Biochemist: Which surface of the target does the antibody cover? We have a bacterial ABM domain-containing protein and an Fv, with each chain numbered sequentially.

Target: MTKKLSIVRFKPKPEHFDEFIEAIKERNNGDTAMTEFKLMKTATEVVVIGVRDPSVFDESVQSGVEWLDQHRHMLQEYDPINRHTIPITGDLVE

Starting Fv: VH: QVQLVQSGAEVKKPGASVKVSCKASGYTFTNRNISWVRQAPGQGLEWMGVIFGSGTTRYAQKLQGRVTMTTDTSTSTAYMELRSLRSDDTAVYYCARLFEYKFDVWGQGTTVTVSS VL: DIQMTQSPSSLSASVGDRVTITCRASEDIESDASWYQQKPGKAPKLLIYAASILETGVPSRFSGSGSGTDFTLTISSLQPEDFATYYCQQSDYLSTFGQGTKLEIK

Backbone model:
Amino acid sequence: MTKKLSIVRFKPKPEHFDEFIEAIKERNNGDTAMTEFKLMKTATEVVVIGVRDPSVFDESVQSGVEWLDQHRHMLQEYDPINRHTIPITGDLVE
Amino acid sequence: QVQLVQSGAEVKKPGASVKVSCKASGYTFTNRNISWVRQAPGQGLEWMGVIFGSGTTRYAQKLQGRVTMTTDTSTSTAYMELRSLRSDDTAVYYCARLFEYKFDVWGQGTTVTVSS
Amino acid sequence: DIQMTQSPSSLSASVGDRVTITCRASEDIESDASWYQQKPGKAPKLLIYAASILETGVPSRFSGSGSGTDFTLTISSLQPEDFATYYCQQSDYLSTFGQGTKLEIK
Repeated sequence: MTKKLSIVRFKPKPEHFDEFIEAIKERNNGDTAMTEFKLMKTATEVVVIGVRDPSVFDESVQSGVEWLDQHRHMLQEYDPINRHTIPITGDLVE
Repeated sequence: QVQLVQSGAEVKKPGASVKVSCKASGYTFTNRNISWVRQAPGQGLEWMGVIFGSGTTRYAQKLQGRVTMTTDTSTSTAYMELRSLRSDDTAVYYCARLFEYKFDVWGQGTTVTVSS
Repeated sequence: DIQMTQSPSSLSASVGDRVTITCRASEDIESDASWYQQKPGKAPKLLIYAASILETGVPSRFSGSGSGTDFTLTISSLQPEDFATYYCQQSDYLSTFGQGTKLEIK
């Protein structure tokens, strides 16, 4: 089975920037399906890079939306279509 | 099909408590974020609070201290308890699923009447 | 707390009319506005979310616009079934509703 690789961009509000990073770390340490996890920051963005088993991908994404709705107040909206995340997901090429 | 089914109507006296249930069905990846909204007769919608799948709660400031929201994940049921009831708590109480910052699925409503 | 102020409080219109309802937030809420329709004795029904996105199954005569503090719901050609009360909502983990706009058919 080909694993899924996701890159998700977030733009935290300045006053919540460090708090949001800690929330992401806490989620990753909890009930997550990610087999690989990298967290990157720039001056204005936080980027999560993760790899998931395809068998749990859909459930993991739904759990992520549930989690995100609890934390959206920490984020700035990119635009009305993307709202608070810009994701890219594809098949991992090894 | 996603449904939220609430418990039946209640009649209470001032000073009592009421606990309304909201059972979710019809979806495998249940989003467990449930908001509660009430509506007094002839009045508008009043947001009461939210419980997230994590168990974290946020309540409307005017209800803080009188309301408790809980969930039972094994039965996919959310609960809202309102204590120290007053006559102005007479309302229809709705549960609604919070998904992508919208209330896309609503329960049928539970009428709570508080009268002496 | 963010306040949502709707205008008008009530409105009379005829079938076929273009109807506009406005909502003002007390502070910048970006695109976190939603619109609901409620008929007597029924639960509210979601029409518009993220200010302008039409919920699945909602007729295209409904549209939403705005960002920041000023939001508008428009019904381009009023139908008999559109007689209802309309609410705007600021969506956050601490949410608020506008006071409602009752739309009556002349």

Structural biologist: The heavy chain lies along a helical stretch bearing target Val65, Glu66, Asp69 and Gln70. The light chain reaches target His73 and the following loop, around Glu77 and Arg83. All structures and binding effects here are computed, not measured.

Biochemist: What happens with heavy F99H and light Y93T, in the two CDR3 loops?

Structural biologist: The pair is expected to reduce affinity sharply. In the parent sequence, heavy Phe99 rests against target Val65 and light Tyr93 against target His73. The variant has no reliable pose, so lost aromatic packing is only a plausible cause.

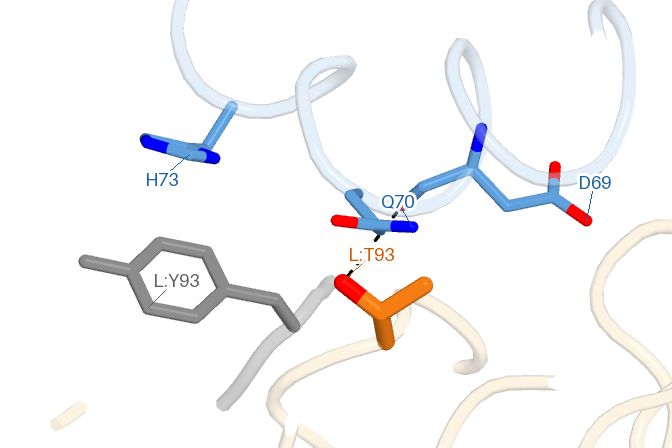
Light Y93T near target Asp69, Gln70 and His73, with the old side chain gray, the new one orange and target residues blue. The close-ups each come from a single predicted structure, whose polar contacts are dashed; the description keeps to bonds found in a majority of the models.

Biochemist: And heavy Y101V with light Y93I?

Structural biologist: Again, a large reduction in affinity is expected. Heavy Tyr101 packs against target Asp69 and Arg72 and hydrogen-bonds to the His73 backbone. Valine cannot offer that side-chain bond, but the complex is too uncertain to inspect, and light Tyr93 changes too.

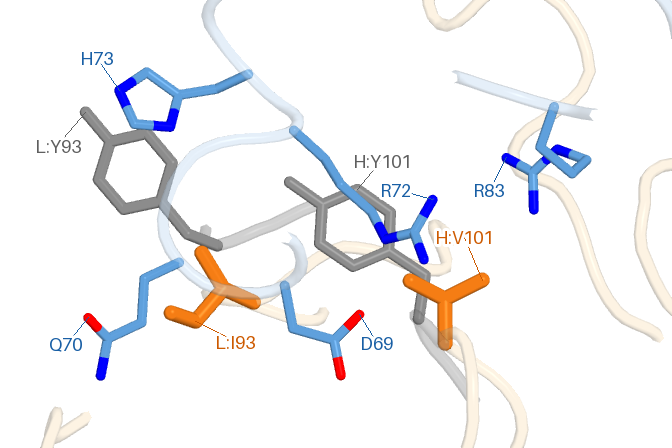
Heavy Y101V and light Y93I beside target Asp69, Arg72 and His73.

Biochemist: What about light I53R, in CDR-L2?

Structural biologist: This mutation is expected to enhance affinity, and it enters the parent sequence. Isoleucine only grazes target Pro80, whereas arginine hydrogen-bonds to the backbone of Pro80 and Ile81. A long donor probably suits the loop's carbonyls. Light Glu30 also gains a bond to target His84, and light Ser31 packs against target Arg83.

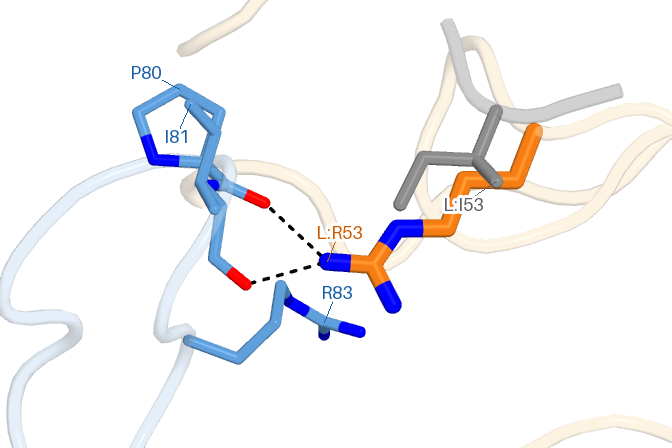
Light I53R with target Pro80, Ile81 and Arg83.

Biochemist: How do heavy N33R and E100Y fare?

Structural biologist: They are expected to reduce affinity greatly. Heavy Asn33, in CDR-H1, bonds to the target Glu66 backbone, while heavy Glu100 uses its own backbone to bond to target Asp69. Larger side chains might crowd the helix, though no dependable pose emerges.

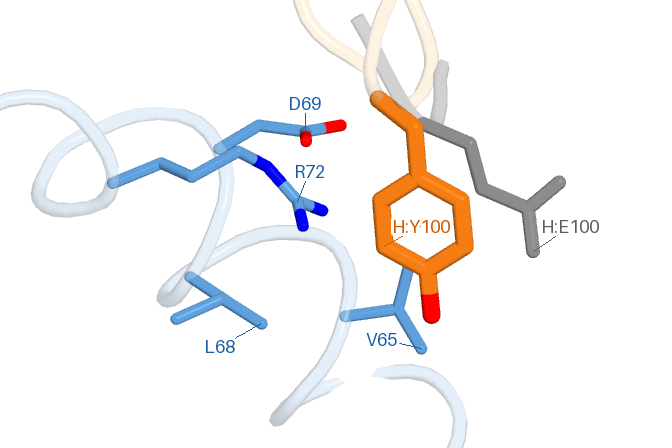
Heavy E100Y laid onto the parent pose, near target Val65, Asp69 and Arg72.

Biochemist: What does heavy F52L do in CDR-H2?

Structural biologist: Expect a steep reduction in affinity. Phenylalanine lies against target Gln70, and with leucine the antibody cannot be placed with confidence. I infer that the flat ring matters beyond hydrophobicity alone.

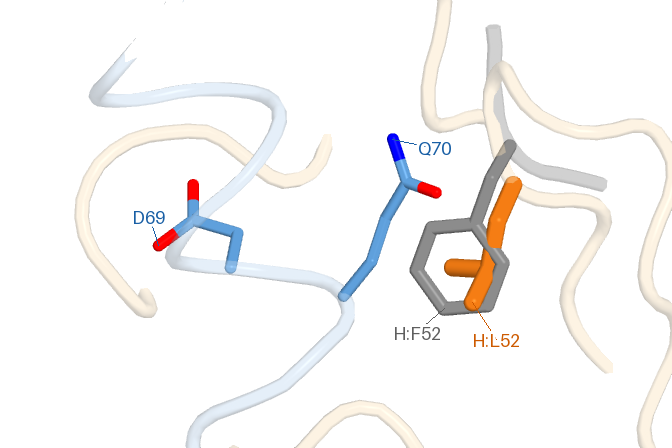
Heavy F52L beside target Asp69 and Gln70.

Biochemist: And the same exchange in CDR-H3, heavy F103L?

Structural biologist: Here it is expected to enhance affinity, so it is carried forward. Neither side chain touches the target consistently. Heavy Arg58 gains a bond to the target Gln70 backbone, while the recently gained contacts of light Glu30 and Ser31 disappear. The benefit may be indirect, but the contacts don't settle it.

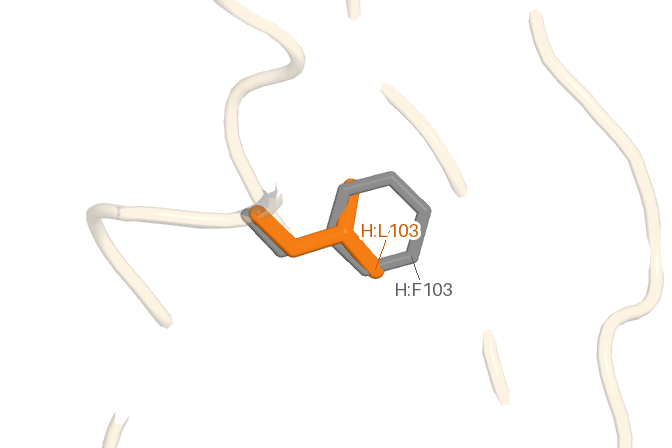
Heavy F103L, with no target residue close enough to draw.

Biochemist: What follows from heavy R32K, in CDR-H1?

Structural biologist: Affinity is expected to stay about the same, and the parent sequence keeps arginine. Lysine preserves the salt bridge to target Glu66, which either positive side chain can apparently supply. The backbone bond to Glu66 goes, and heavy Phe99 gains packing against that glutamate.

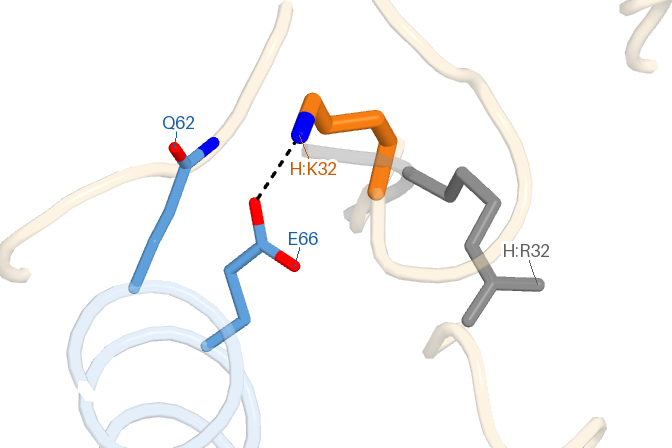
Heavy R32K near target Gln62 and Glu66.

Biochemist: And heavy G53D, in CDR-H2?

Structural biologist: That is expected to reduce affinity severely. The glycine just brushes target Glu66, so aspartate would add bulk and negative charge beside an acid. Either could be responsible, since the variant yields no trustworthy pose.

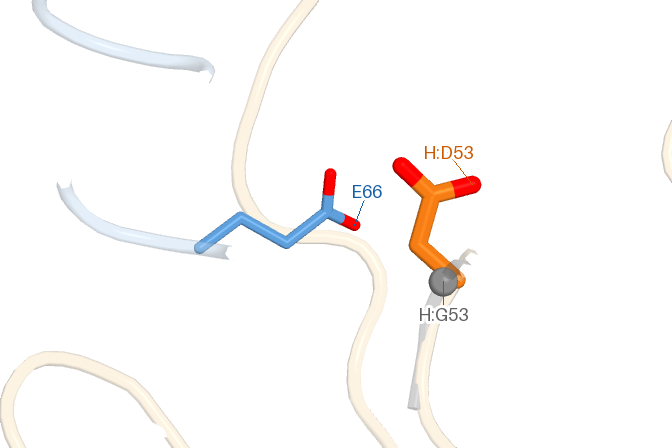
Heavy G53D laid onto the parent pose, beside target Glu66.

Biochemist: How about light E30T, in CDR-L1?

Structural biologist: A large reduction in affinity is expected. Although close to a like charge, glutamate packs against target Gln76 and Glu77 and bonds to the Glu77 backbone. Threonine hardly reaches Glu77, suggesting that reach outweighs the repulsion. Heavy Arg58 and Tyr101 also lose their bonds to the target backbone.

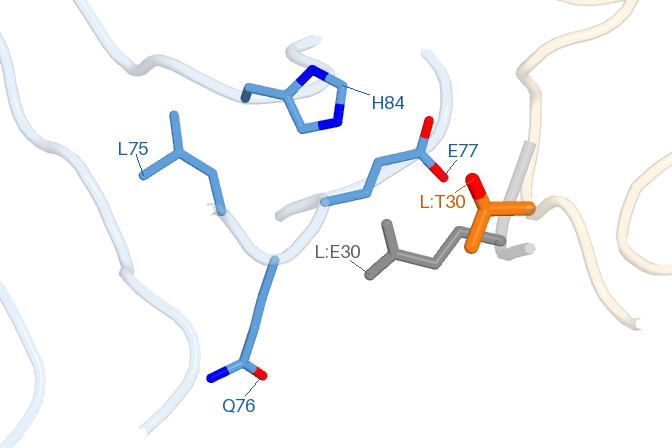
Light E30T with target Gln76, Glu77 and His84.

Biochemist: What do heavy E100Q and Y101E do together?

Structural biologist: They are expected to enhance affinity, and both join the parent sequence. Heavy Gln100 keeps the backbone bond to target Asp69 and adds packing against Val65. Heavy Glu101 gives up tyrosine's bond to target His73 but forms salt bridges with Arg72 and Arg83. Moving the negative charge from near Asp69 toward two arginines makes chemical sense, though neither mutation is isolated.

Elsewhere, heavy Phe29, Asn31 and Leu98 gain packing along the helix. Heavy Arg32 loses its bonds to target Glu66, and light Asp32 its salt bridge to target Arg83.

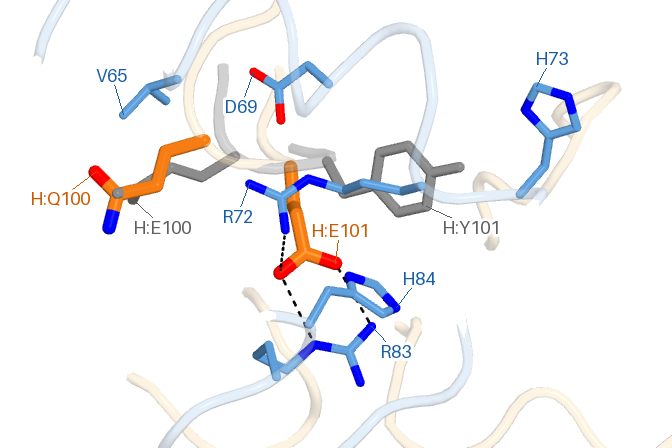
Heavy E100Q and Y101E among target Val65, Asp69, Arg72 and Arg83.

Biochemist: What about heavy R58W, in CDR-H2?

Structural biologist: Tryptophan is expected to reduce affinity substantially. Arginine bonds to the target Gln70 backbone, whereas the stiffer ring finds no lasting contact. Heavy Leu98 also loses its packing against target Asp69. A flexible donor seems better suited here.

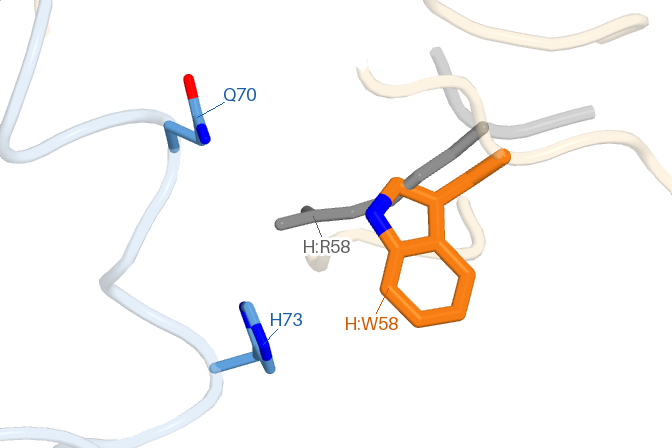
Heavy R58W near target Gln70 and His73.

Biochemist: And heavy T56Q with F99T?

Structural biologist: These are expected to reduce affinity. Heavy Gln56 keeps the hydrogen bond to target Gln70 and adds packing. However, heavy Phe99 spans target Gln62, Val65 and Glu66, while threonine only skims Val65 and Asp69. Heavy Asn31 and Leu98 lose packing too. The missing ring is the likelier cause, but this trial cannot separate the mutations.

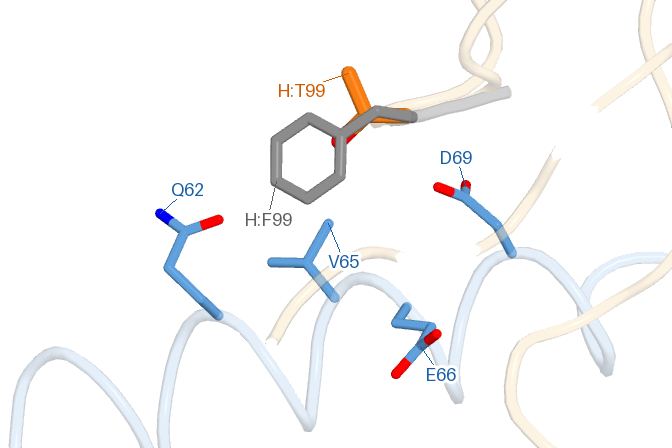
Heavy F99T facing target Gln62, Val65, Glu66 and Asp69.

Biochemist: How do light E30K and S31R turn out?

Structural biologist: Affinity is expected to be greatly reduced. Both sites meet target Glu77, and light Ser31 hydrogen-bonds to it while nestling against Pro80 and Arg83. Arginine there might be crowded or repelled by Arg83, but no credible pose is available to check.

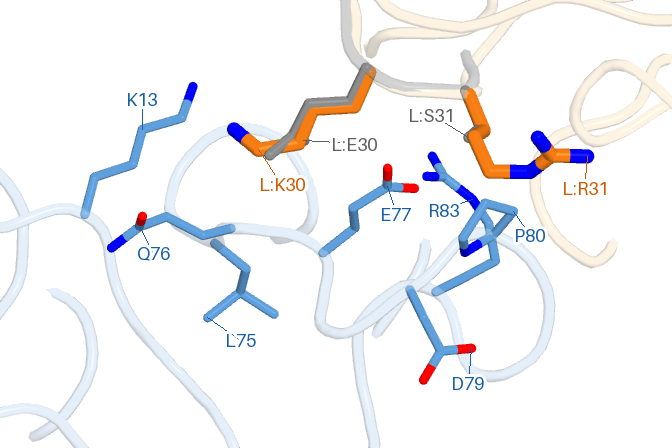
Light E30K and S31R laid onto the parent pose, near target Glu77, Pro80 and Arg83.

Biochemist: And heavy F52D with S54R?

Structural biologist: A major reduction in affinity is expected. Heavy Asp52 still touches target Gln70 but sits near the negative Glu66. Heavy Arg54 loses serine's bond to Gln70 and only glances off target Glu66 and Trp67. Heavy Thr56 loses its Gln70 bond as well, and CDR-H1 shifts its contacts toward target Glu59 and Gln62. The hold on Gln70 appears to unravel.

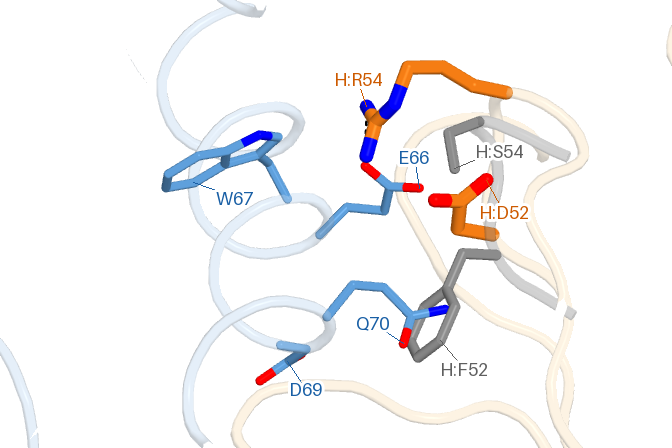
Heavy F52D and S54R around target Glu66, Trp67 and Gln70.

Biochemist: What comes of heavy R58Y with light A50Y?

Structural biologist: This combination is expected to reduce affinity drastically. It replaces the arginine bonded to the target Gln70 backbone and enlarges a CDR-L2 alanine that sits against target Arg83. Lost bonding or crowding could explain it, but the pose is unresolved.

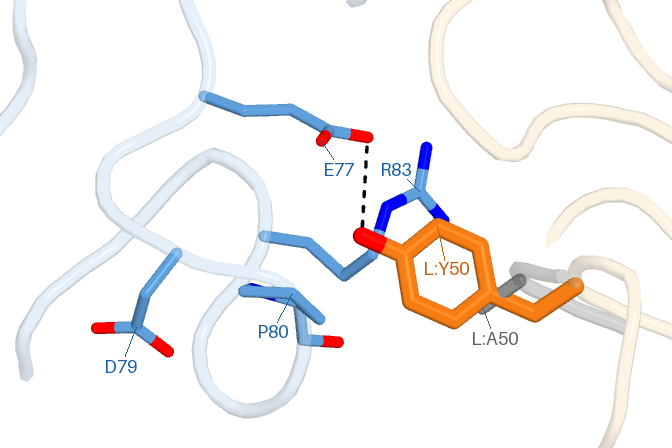
Light A50Y near target Glu77, Pro80 and Arg83.

Biochemist: And light S31D by itself?

Structural biologist: Expect strongly reduced affinity, with no reliable pose. Aspartate would replace a hydroxyl bonded to target Glu77 with a like charge. Taken with the arginine variant, this suggests a preference for a small, neutral donor.

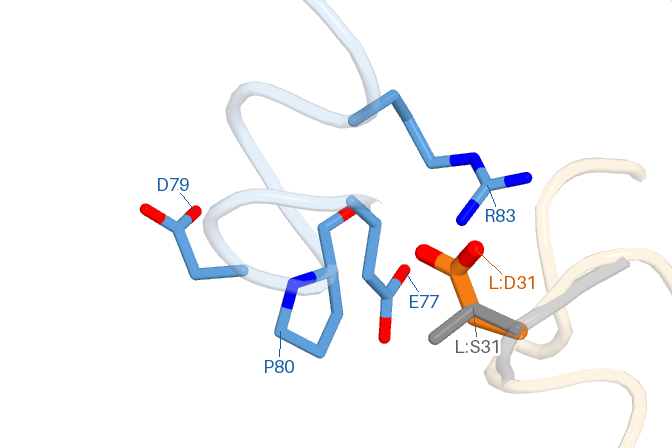
Light S31D laid onto the parent pose, beside target Glu77, Asp79 and Arg83.

Biochemist: What about heavy F52M with light R53N?

Structural biologist: They are expected to reduce affinity considerably. Methionine still packs against target Gln70, but heavy Arg58 loses its bond there and heavy Leu98 leaves target Asp69. Light Asn53, shorter than arginine, loses the backbone bond and packing at target Ile81. Either mutation could contribute.

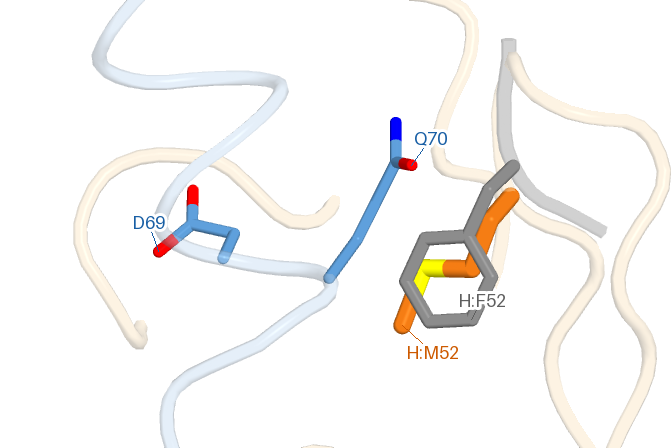
Heavy F52M next to target Asp69 and Gln70.

Biochemist: Which design comes out best overall?

Structural biologist: The one carrying light I53R and heavy F103L, E100Q and Y101E. It is expected to enhance affinity greatly over the start, and its interface is modelled with confidence.

Final Fv: VH: QVQLVQSGAEVKKPGASVKVSCKASGYTFTNRNISWVRQAPGQGLEWMGVIFGSGTTRYAQKLQGRVTMTTDTSTSTAYMELRSLRSDDTAVYYCARLFQEKLDVWGQGTTVTVSS VL: DIQMTQSPSSLSASVGDRVTITCRASEDIESDASWYQQKPGKAPKLLIYAASRLETGVPSRFSGSGSGTDFTLTISSLQPEDFATYYCQQSDYLSTFGQGTKLEIK

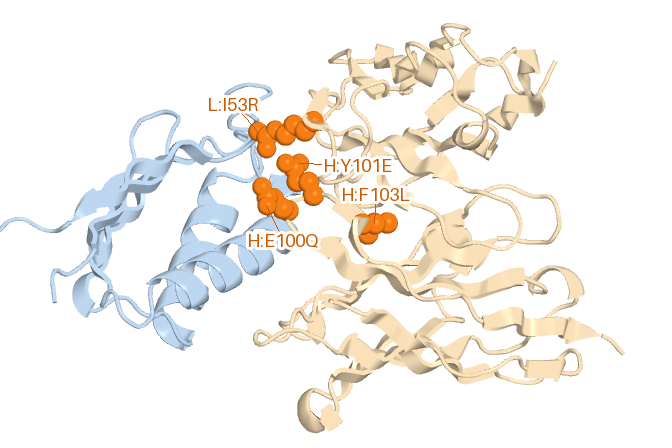
The final complex, with the target pale blue, the antibody pale orange and side chains that differ from the start as orange spheres.

Biochemist: So what does this target want from a binder?

Structural biologist: Around target Gln70, the predictions favor heavy Phe52 for packing, with Ser54, Thr56 and Arg58 for hydrogen bonds. Along the helix they favor a ring at heavy 99 over target Val65, and neutral heavy Gln100 paired with acidic Glu101 facing target Arg72 and Arg83. Leucine is preferred at heavy 103, away from the target.

At the target loop, they favor light Glu30 and a small Ser31 against Glu77, and a long donor, light Arg53, reaching the Ile81 backbone. Light Tyr93 against target His73 looks worth keeping, though it is never changed alone.

They disfavor acids at heavy 53 and light 31, near target glutamates, along with aromatics at heavy 58, a short side chain at light 30, and giving up the ring at heavy 52.